Minibinder design against a Paenibacillus M67 family metallopeptidase

Target sequence: MTLVYSSVQMSSTLLERLEQYVLSCLPQEGCGALLGHTERGNVHITEFIPIPNISPDPYHHFEFDGPTWVRCVIQEQALIGIFHSHPSTAPVPSREDLQQLQLFGTGMIAYLITGARDSSQSYTEAYLVNPIATLPLLLTLKPVPLRVT

Starting binder, 71 residues: MERILRILKKQLKVLSKSDDPEIQKAYKKLLKKYNEIVNNGASEEDIEELIEAFIEVIGGDKEFRYLPVKV

Modelled complex:
């Protein structure tokens, strides 16, 4: 059963840690896994796990280190989504992001993008992974409020 | 422990359908280990060894490493 979620929530301390990690990866895209749970129609992100970006062009793309990602899938009971960054563009999914999303299938709920707002400022937007077809599987990203507590 | 075994069972099913002889060879070894654990019970160490064996087989393969798991 799939419920419609109203928001993605995370603590301000966690968001700062995630954005600091992304900053430490510049000029390359940072990426990783999100851990959390759902409660009363909301998604709660409680932790993130950095995953090395092994893309041949990590300045414009991300590709998870395979062993690290597979370990998360198998061992992290709270796995709920992924995040990555746009070092120089707004935190809006690109066509390439949406193509890559299809590889992940139906297991993820939350998707965060940290991107640029101004020359030296960044901000994070939240999305829900939304299946819109099943034969073949087709996933989209639906914008949702990110509530910082 | 049951969640981990359920995940691994799904991944075994996907691997079993591969036409790649090297994947089929790896699948048979993983299946044998998986069945020994299911049939005889397992320590946490046995399960960790199985997990590492799966990671070795599927972690570097773009086709298999993104296998999703419903939560």
């Amino acid at each position: 059963m799939t419920l419609v979620y109203s928001s993605v929530q995370m603590s301000s301390t966690l968001l700062e840690r995630l954005e600091q990690y992304v900053l430490s990866c510049l000029p390359q895209e940072g990426c990783g896994a999100l851990l959390g749970h759902t409660e009363r129609g909301n998604v709660h992100i409680t932790e993130f796990i950095p995953i090395p970006n092994i893309s041949p062009d990590p300045y414009h793309h991300f590709e998870f280190d395979g062993p690290t990602w597979v370990r998360c899938v198998i061992q992290e009971q709270a796995l709920i989504g992924i995040f990555h960054s746009h070092p120089s563009t707004a935190p809006v999914p690109s066509r390439e992001d949406l193509q890559q999303l299809q590889l992940f299938g139906t297991g993820m709920i939350a998707y965060l993008i940290t991107g640029a707002r101004d020359s030296s400022q960044s901000y994070t937007e939240a999305y829900l992974v939304n299946p819109i077809a099943t034969l073949p599987l087709l996933l989209t990203l639906k914008p949702v409020p990110l509530r910082v507590t | 422990m049951e969640r981990i075994l359920r995940i691994l069972k799904k991944q075994l099913k996907v691997l079993s359908k591969s036409d790649d002889p090297e994947i089929q060879k790896a699948y048979k070894k993983l299946l044998k280990k998986y069945n020994e654990i299911v049939n005889n019970g397992a320590s946490e160490e046995d399960i960790e060894e199985l997990i590492e064996a799966f990671i070795e087989v599927i972690g570097g393969d773009k086709e298999f490493r993104y296998l999703p798991v419903k939560v």

The site centers on the target helix running from Gly66 to Gln75. Binder helices 1 and 3 lie against it, with Ile7, Leu8 and Ile51 meeting at target Ile74. In the binder's C-terminal loop, Arg65 pairs with target Glu63, and Tyr66 rests on target Leu103 and Phe104.

All structures and effects on binding here are computed estimates, not measurements. Each design is made from, and compared with, the best one so far, called the reference. Residues belong to the binder unless labelled as the target's.

1. V69S is predicted to weaken binding. Val69, in the C-terminal loop, only grazes target Val73 and Gly107, and with serine no reliable pose emerges. Even this light nonpolar contact may help position the loop.

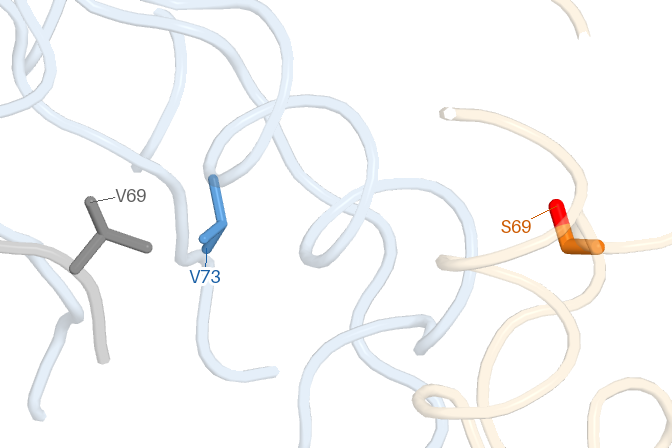
V69S near target Val73, overlaid on the earlier pose, with the old side chain gray, the new one orange and target residues blue. Only one of the repeated predictions is pictured each time, with dashes for its possible hydrogen bonds; the text goes by what most predictions agree on, which may be fewer bonds.

2. D46E ranks higher and becomes the reference. Neither aspartate nor glutamate at this helix 3 position makes a lasting contact with the target, so the interface offers no explanation. Glutamate suits helices better and may steady the binder itself.

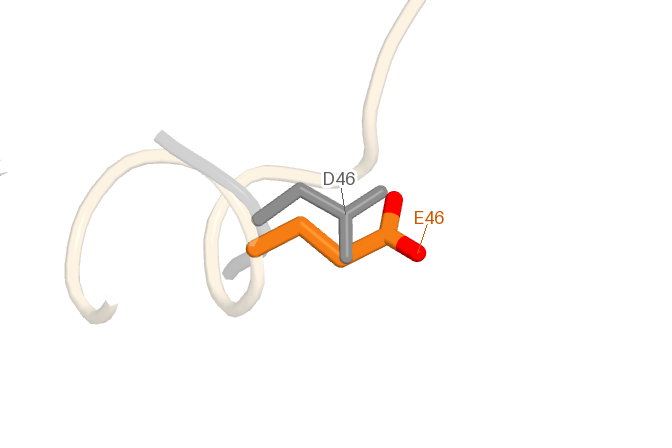
D46E, with no target residue close enough to be drawn.

3. G59L scores far below the reference. Gly59 in helix 3 skims target Gly66, Pro67 and Val70, whereas the leucine variant cannot be placed with confidence. The helices probably pass too close here to admit a bulky side chain.

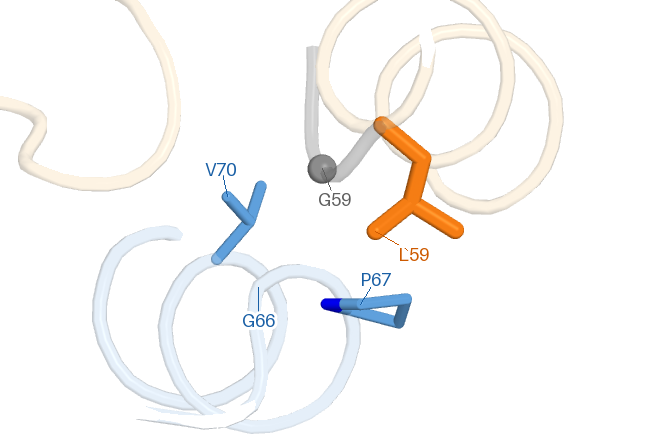
G59L overlaid on the earlier pose, with target Gly66, Pro67 and Val70.

4. I55V is predicted to strengthen binding and is carried forward. Valine keeps the packing that isoleucine makes from helix 3 against target Pro67 and Arg71, and Arg3 gains a hydrogen bond to the backbone of target Glu76. One carbon fewer may let the binder settle more comfortably.

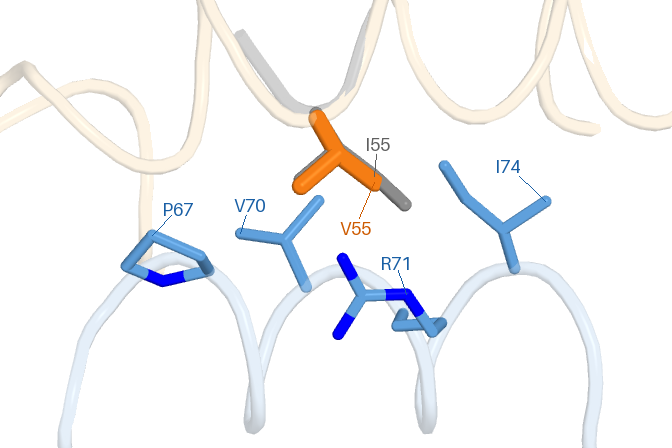
I55V with target Pro67, Val70, Arg71 and Ile74.

5. R3V is predicted to be strongly deleterious. From helix 1, Arg3 hydrogen-bonds to the backbone of target Val73, Ile74 and Glu76 and lies against target Gln77. Valine leaves the pose uncertain, plausibly because it has neither the reach nor the donors to engage the carbonyls where the target helix ends.

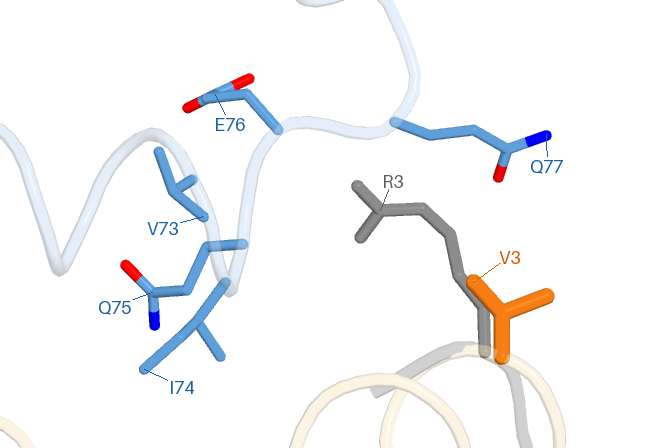
R3V overlaid on the earlier pose, with target Val73, Ile74, Gln75, Glu76 and Gln77.

6. L8A with K62E ranks much lower. Alanine gives up the helix 1 contact with target Ile74, and loop position 62 loses its faint touch on target Glu63. Tyr66 gains a hydrogen bond to that glutamate, but Arg3 loses its bond to target Glu76 and Ile51 leaves target Gln75. Lost packing, charge repulsion or both could be responsible.

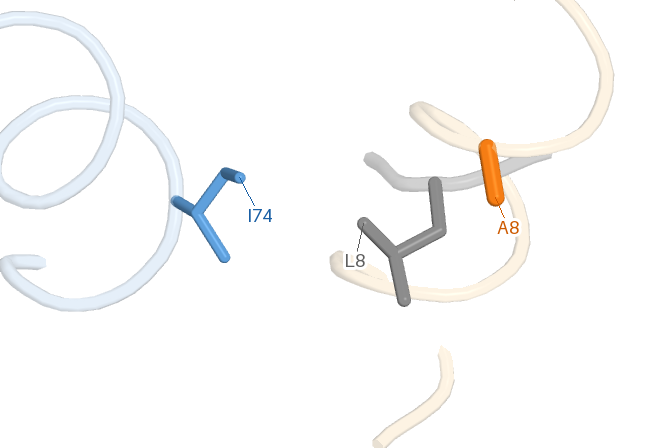
L8A with target Ile74.

7. E52D with L67M is predicted to bind much more tightly, and both changes enter the reference. In helix 3, Asp52 keeps the salt bridge to target Arg71, while Glu48 adds another and hydrogen-bonds to target Gln75. In the loop, Leu67 only brushes target Val73, but Met67 packs against target Val70, Val73 and Ile74, and its backbone bonds to target Trp69. Flexible methionine seems to suit this nonpolar face, though neither change is tested alone.

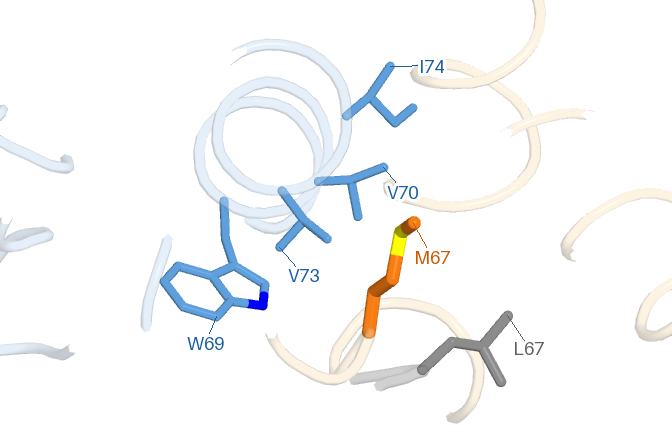
L67M with target Trp69, Val70, Val73 and Ile74.

8. V69S, on this new reference, is predicted to weaken binding greatly. Val69 now nestles among target Trp69, Leu79, Gly107 and Met108, with a backbone-to-backbone hydrogen bond to target Thr106. Serine touches only target Val73, and the backbone bond to target Trp69 passes from Met67 to Arg65. A small polar side chain appears unable to anchor the loop in this hydrophobic pocket.

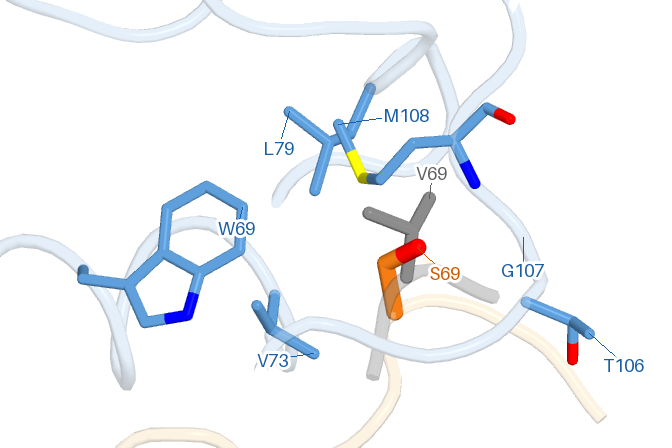
V69S with target Trp69, Val73, Leu79, Thr106, Gly107 and Met108.

9. V55M falls far below the reference in rank. Val55 fits against target Pro67 and Arg71, but methionine yields no dependable pose. Given that valine also outranks isoleucine, the space probably favors a compact side chain.

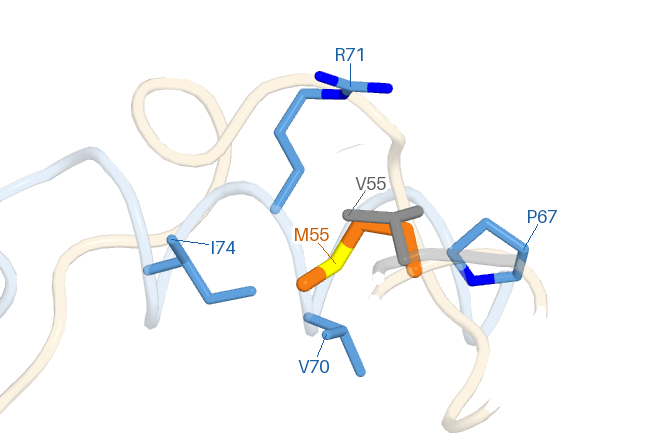
V55M overlaid on the earlier pose, with target Pro67, Val70, Arg71 and Ile74.

10. P68V is predicted to bind much more weakly. Pro68 in the loop has only glancing contact with target Val73, Phe104 and Thr106. Valine packs against target Val70 and Val73, while Met67 loses both, along with its bond to target Trp69. Proline's rigid ring may matter mainly for holding its neighbor in place.

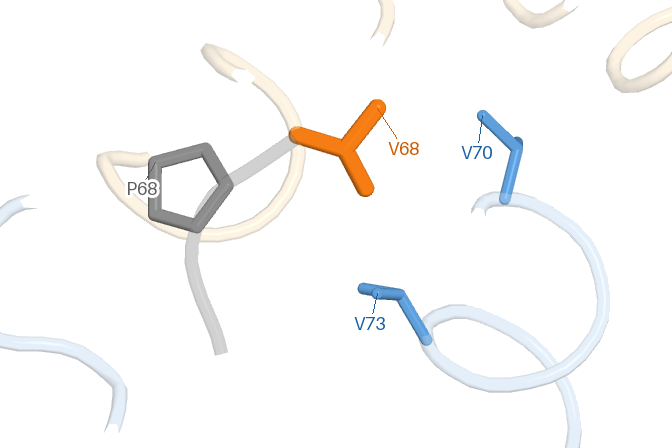
P68V with target Val70 and Val73, the old binder overlaid on the new pose.

11. R65V scores well below the reference, a large drop. Arg65 lies against target Glu63 and forms a salt bridge with it, whereas short, uncharged valine makes no stable contact. The pose moves, and Met67 loses target Trp69, Val70 and Ile74, suggesting that the charge pair tethers the loop.

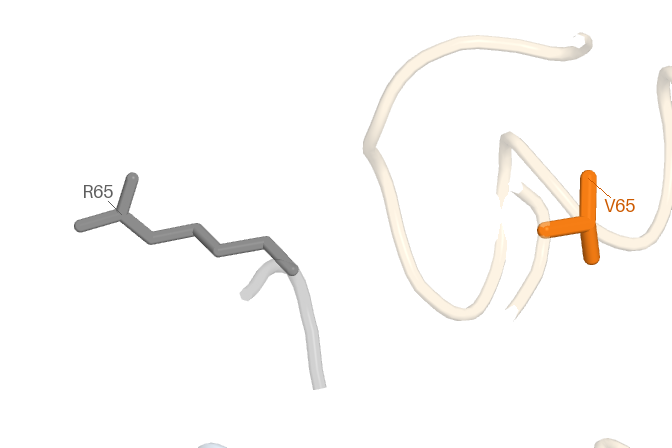
R65V, the old binder overlaid on the new pose, with no target residue near enough to show.

12. P68V with V69S ranks lower. Val68 again takes over target Val70 and Val73 from Met67, and the bond to target Trp69 moves to Arg65. Ser69 trades valine's pocket for a hydrogen bond to the backbone of target Phe104, and Lys70 comes to rest on target Phe104 and Gly105. These contacts may explain why the pair costs less than either change alone.

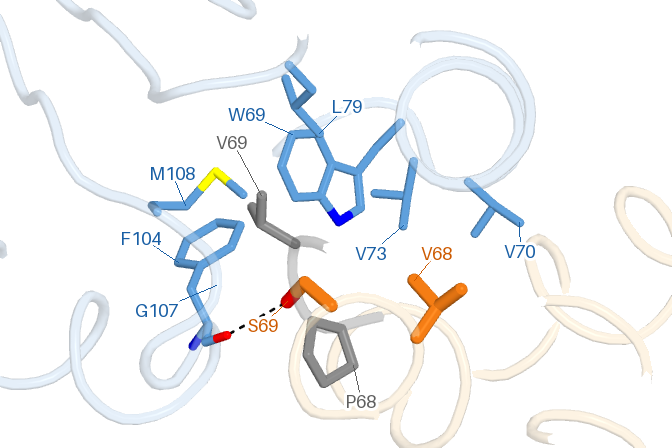
V69S and P68V with target Trp69, Val70, Val73, Leu79, Phe104, Gly107 and Met108.

13. R65A is predicted to weaken binding sharply. The salt bridge to target Glu63 disappears, and the Ala65 backbone takes the bond to target Trp69 from Met67, which also leaves target Val70 and Val73. Tyr66 engages target Phe64 and Gln11 reaches target Ile74, but these gains apparently cannot replace the arginine tether.

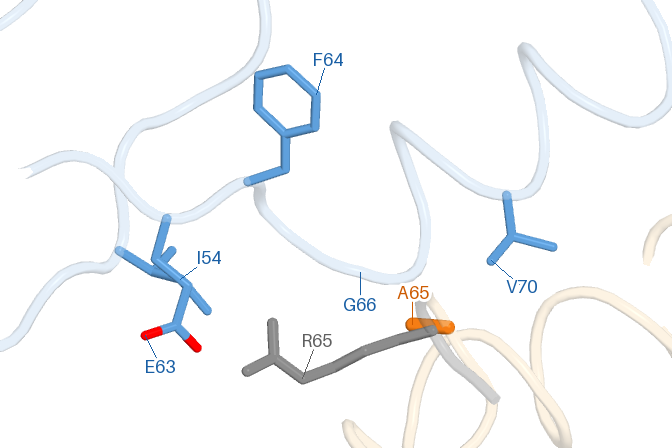
R65A with target Ile54, Glu63, Phe64, Gly66 and Val70.

14. L8R ranks far lower. Leu8 packs against target Ile74, but arginine finds no lasting partner, and Met67 slips off target Val70 and Ile74. A charged side chain is likely a poor match for this nonpolar cluster. Alanine loses the same Ile74 contact in design 6.

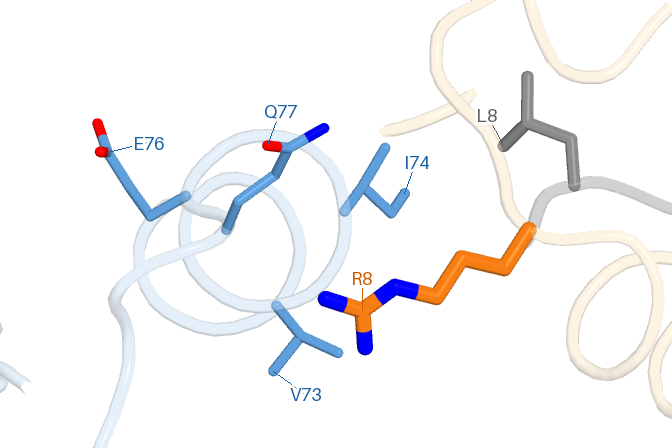
L8R with target Val73, Ile74, Glu76 and Gln77.

15. N35D with V69S is predicted to be highly deleterious. Position 35, in helix 2, has no persistent target contact with either residue. Ser69 hydrogen-bonds to the backbone of target Phe104 and Gly107 but abandons valine's packing. Pro68 moves onto target Val73 as Met67 loses target Trp69, Val70 and Val73. V69S alone causes a large drop, so the effect of N35D is unclear.

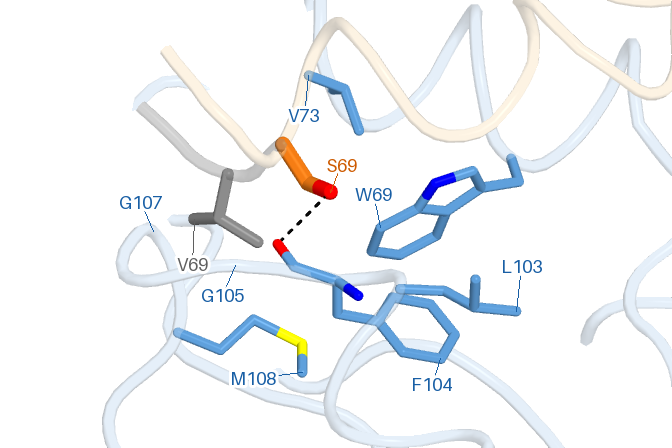
V69S with target Trp69, Val73, Leu103, Phe104, Gly105, Gly107 and Met108.

16. P68N scores far below the reference. Asparagine merely skims target Val73, and Met67 again loses target Trp69, Val70 and Val73. Lys62 gains a salt bridge to target Glu63, Arg65 bonds to the backbone of target Phe64, and Tyr66 meets target Trp69. The loop seems to rearrange into a less favorable shape without proline.

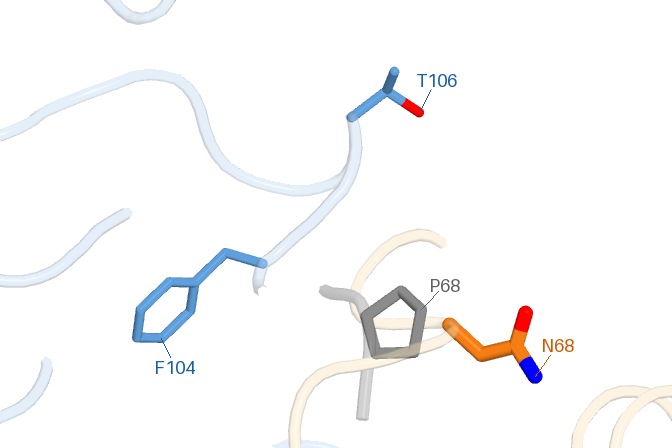
P68N with target Phe104 and Thr106.

17. P68A is predicted to bind more weakly. Of proline's light contacts, alanine keeps only target Val73, and Met67 loses the same partners as with valine or asparagine at position 68. That shared loss points to backbone shape, although the contacts do not explain why alanine costs less.

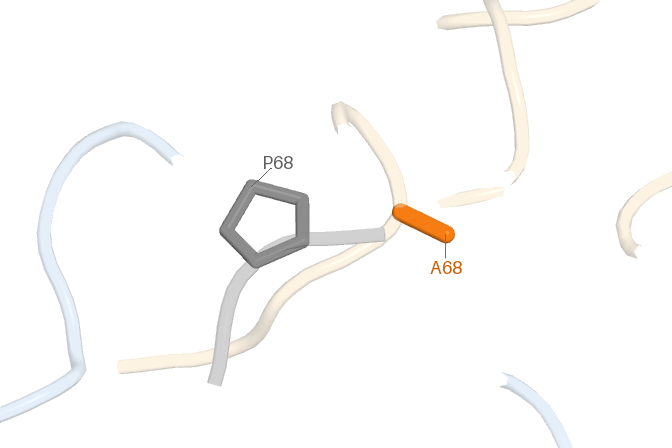
P68A, the old binder overlaid on the new pose, with no target residue within drawing range.

18. M67Q is predicted to weaken binding substantially. Glutamine only grazes target Leu103, giving up methionine's packing on target Val70, Val73 and Ile74, and the bond to target Trp69 shifts to Arg65. Val69 also loses target Leu79, Thr106 and Met108. The two side chains are similar in length, so glutamine's polarity is the likely problem.

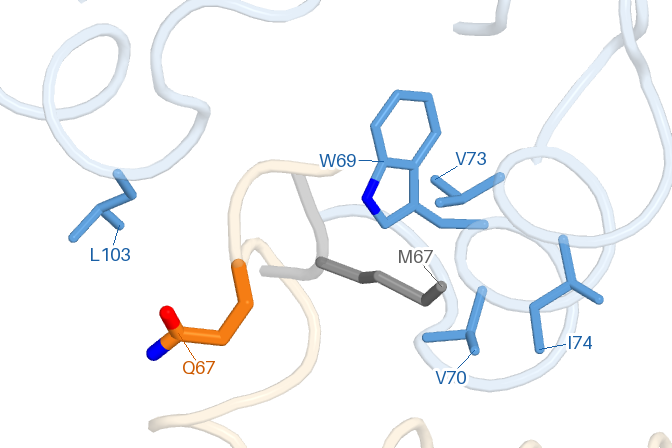
M67Q with target Trp69, Val70, Val73, Ile74 and Leu103.

The best overall is design 7, which carries D46E, E52D, I55V and L67M. It ranks far above the starting binder, and its interface is predicted with confidence.

Final sequence: MERILRILKKQLKVLSKSDDPEIQKAYKKLLKKYNEIVNNGASEEEIEELIDAFVEVIGGDKEFRYMPVKV

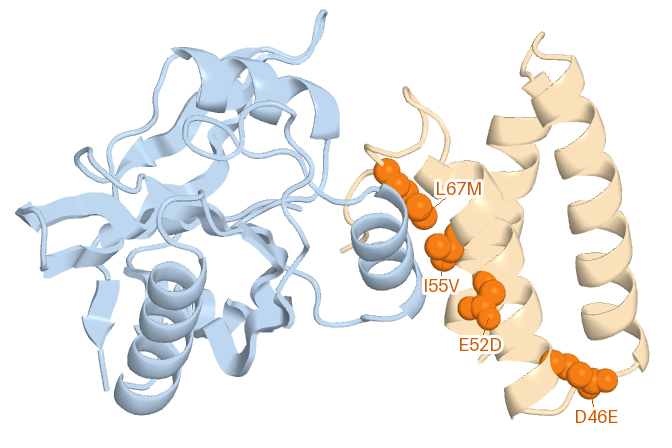
The final complex, with the target pale blue, the binder pale orange and side chains that differ from the start as orange spheres.

Against this target, the predictions favor nonpolar cover for the exposed helix face: Ile7, Leu8 and Ile51 on target Ile74, Ile58 on target Val70, and Met67 across target Val70, Val73 and Ile74. Val69 fills the pocket lined by target Trp69, Leu79 and Met108, and Tyr66 covers target Leu103 and Phe104. Pro68 touches little but appears to keep Met67 seated. Near target Pro67, small residues fare best, with valine at 55 and glycine at 59.

Around that core, the favored design places acidic Glu48 and Asp52 against target Arg71, Arg65 against target Glu63, and Arg3 by target Gln77 at the helix end. The predictions argue against polar side chains at 8, 67 and 69, added bulk at 55 or 59, short nonpolar replacements for Arg3 or Arg65, and replacing Pro68, even where the loop gains other contacts in exchange.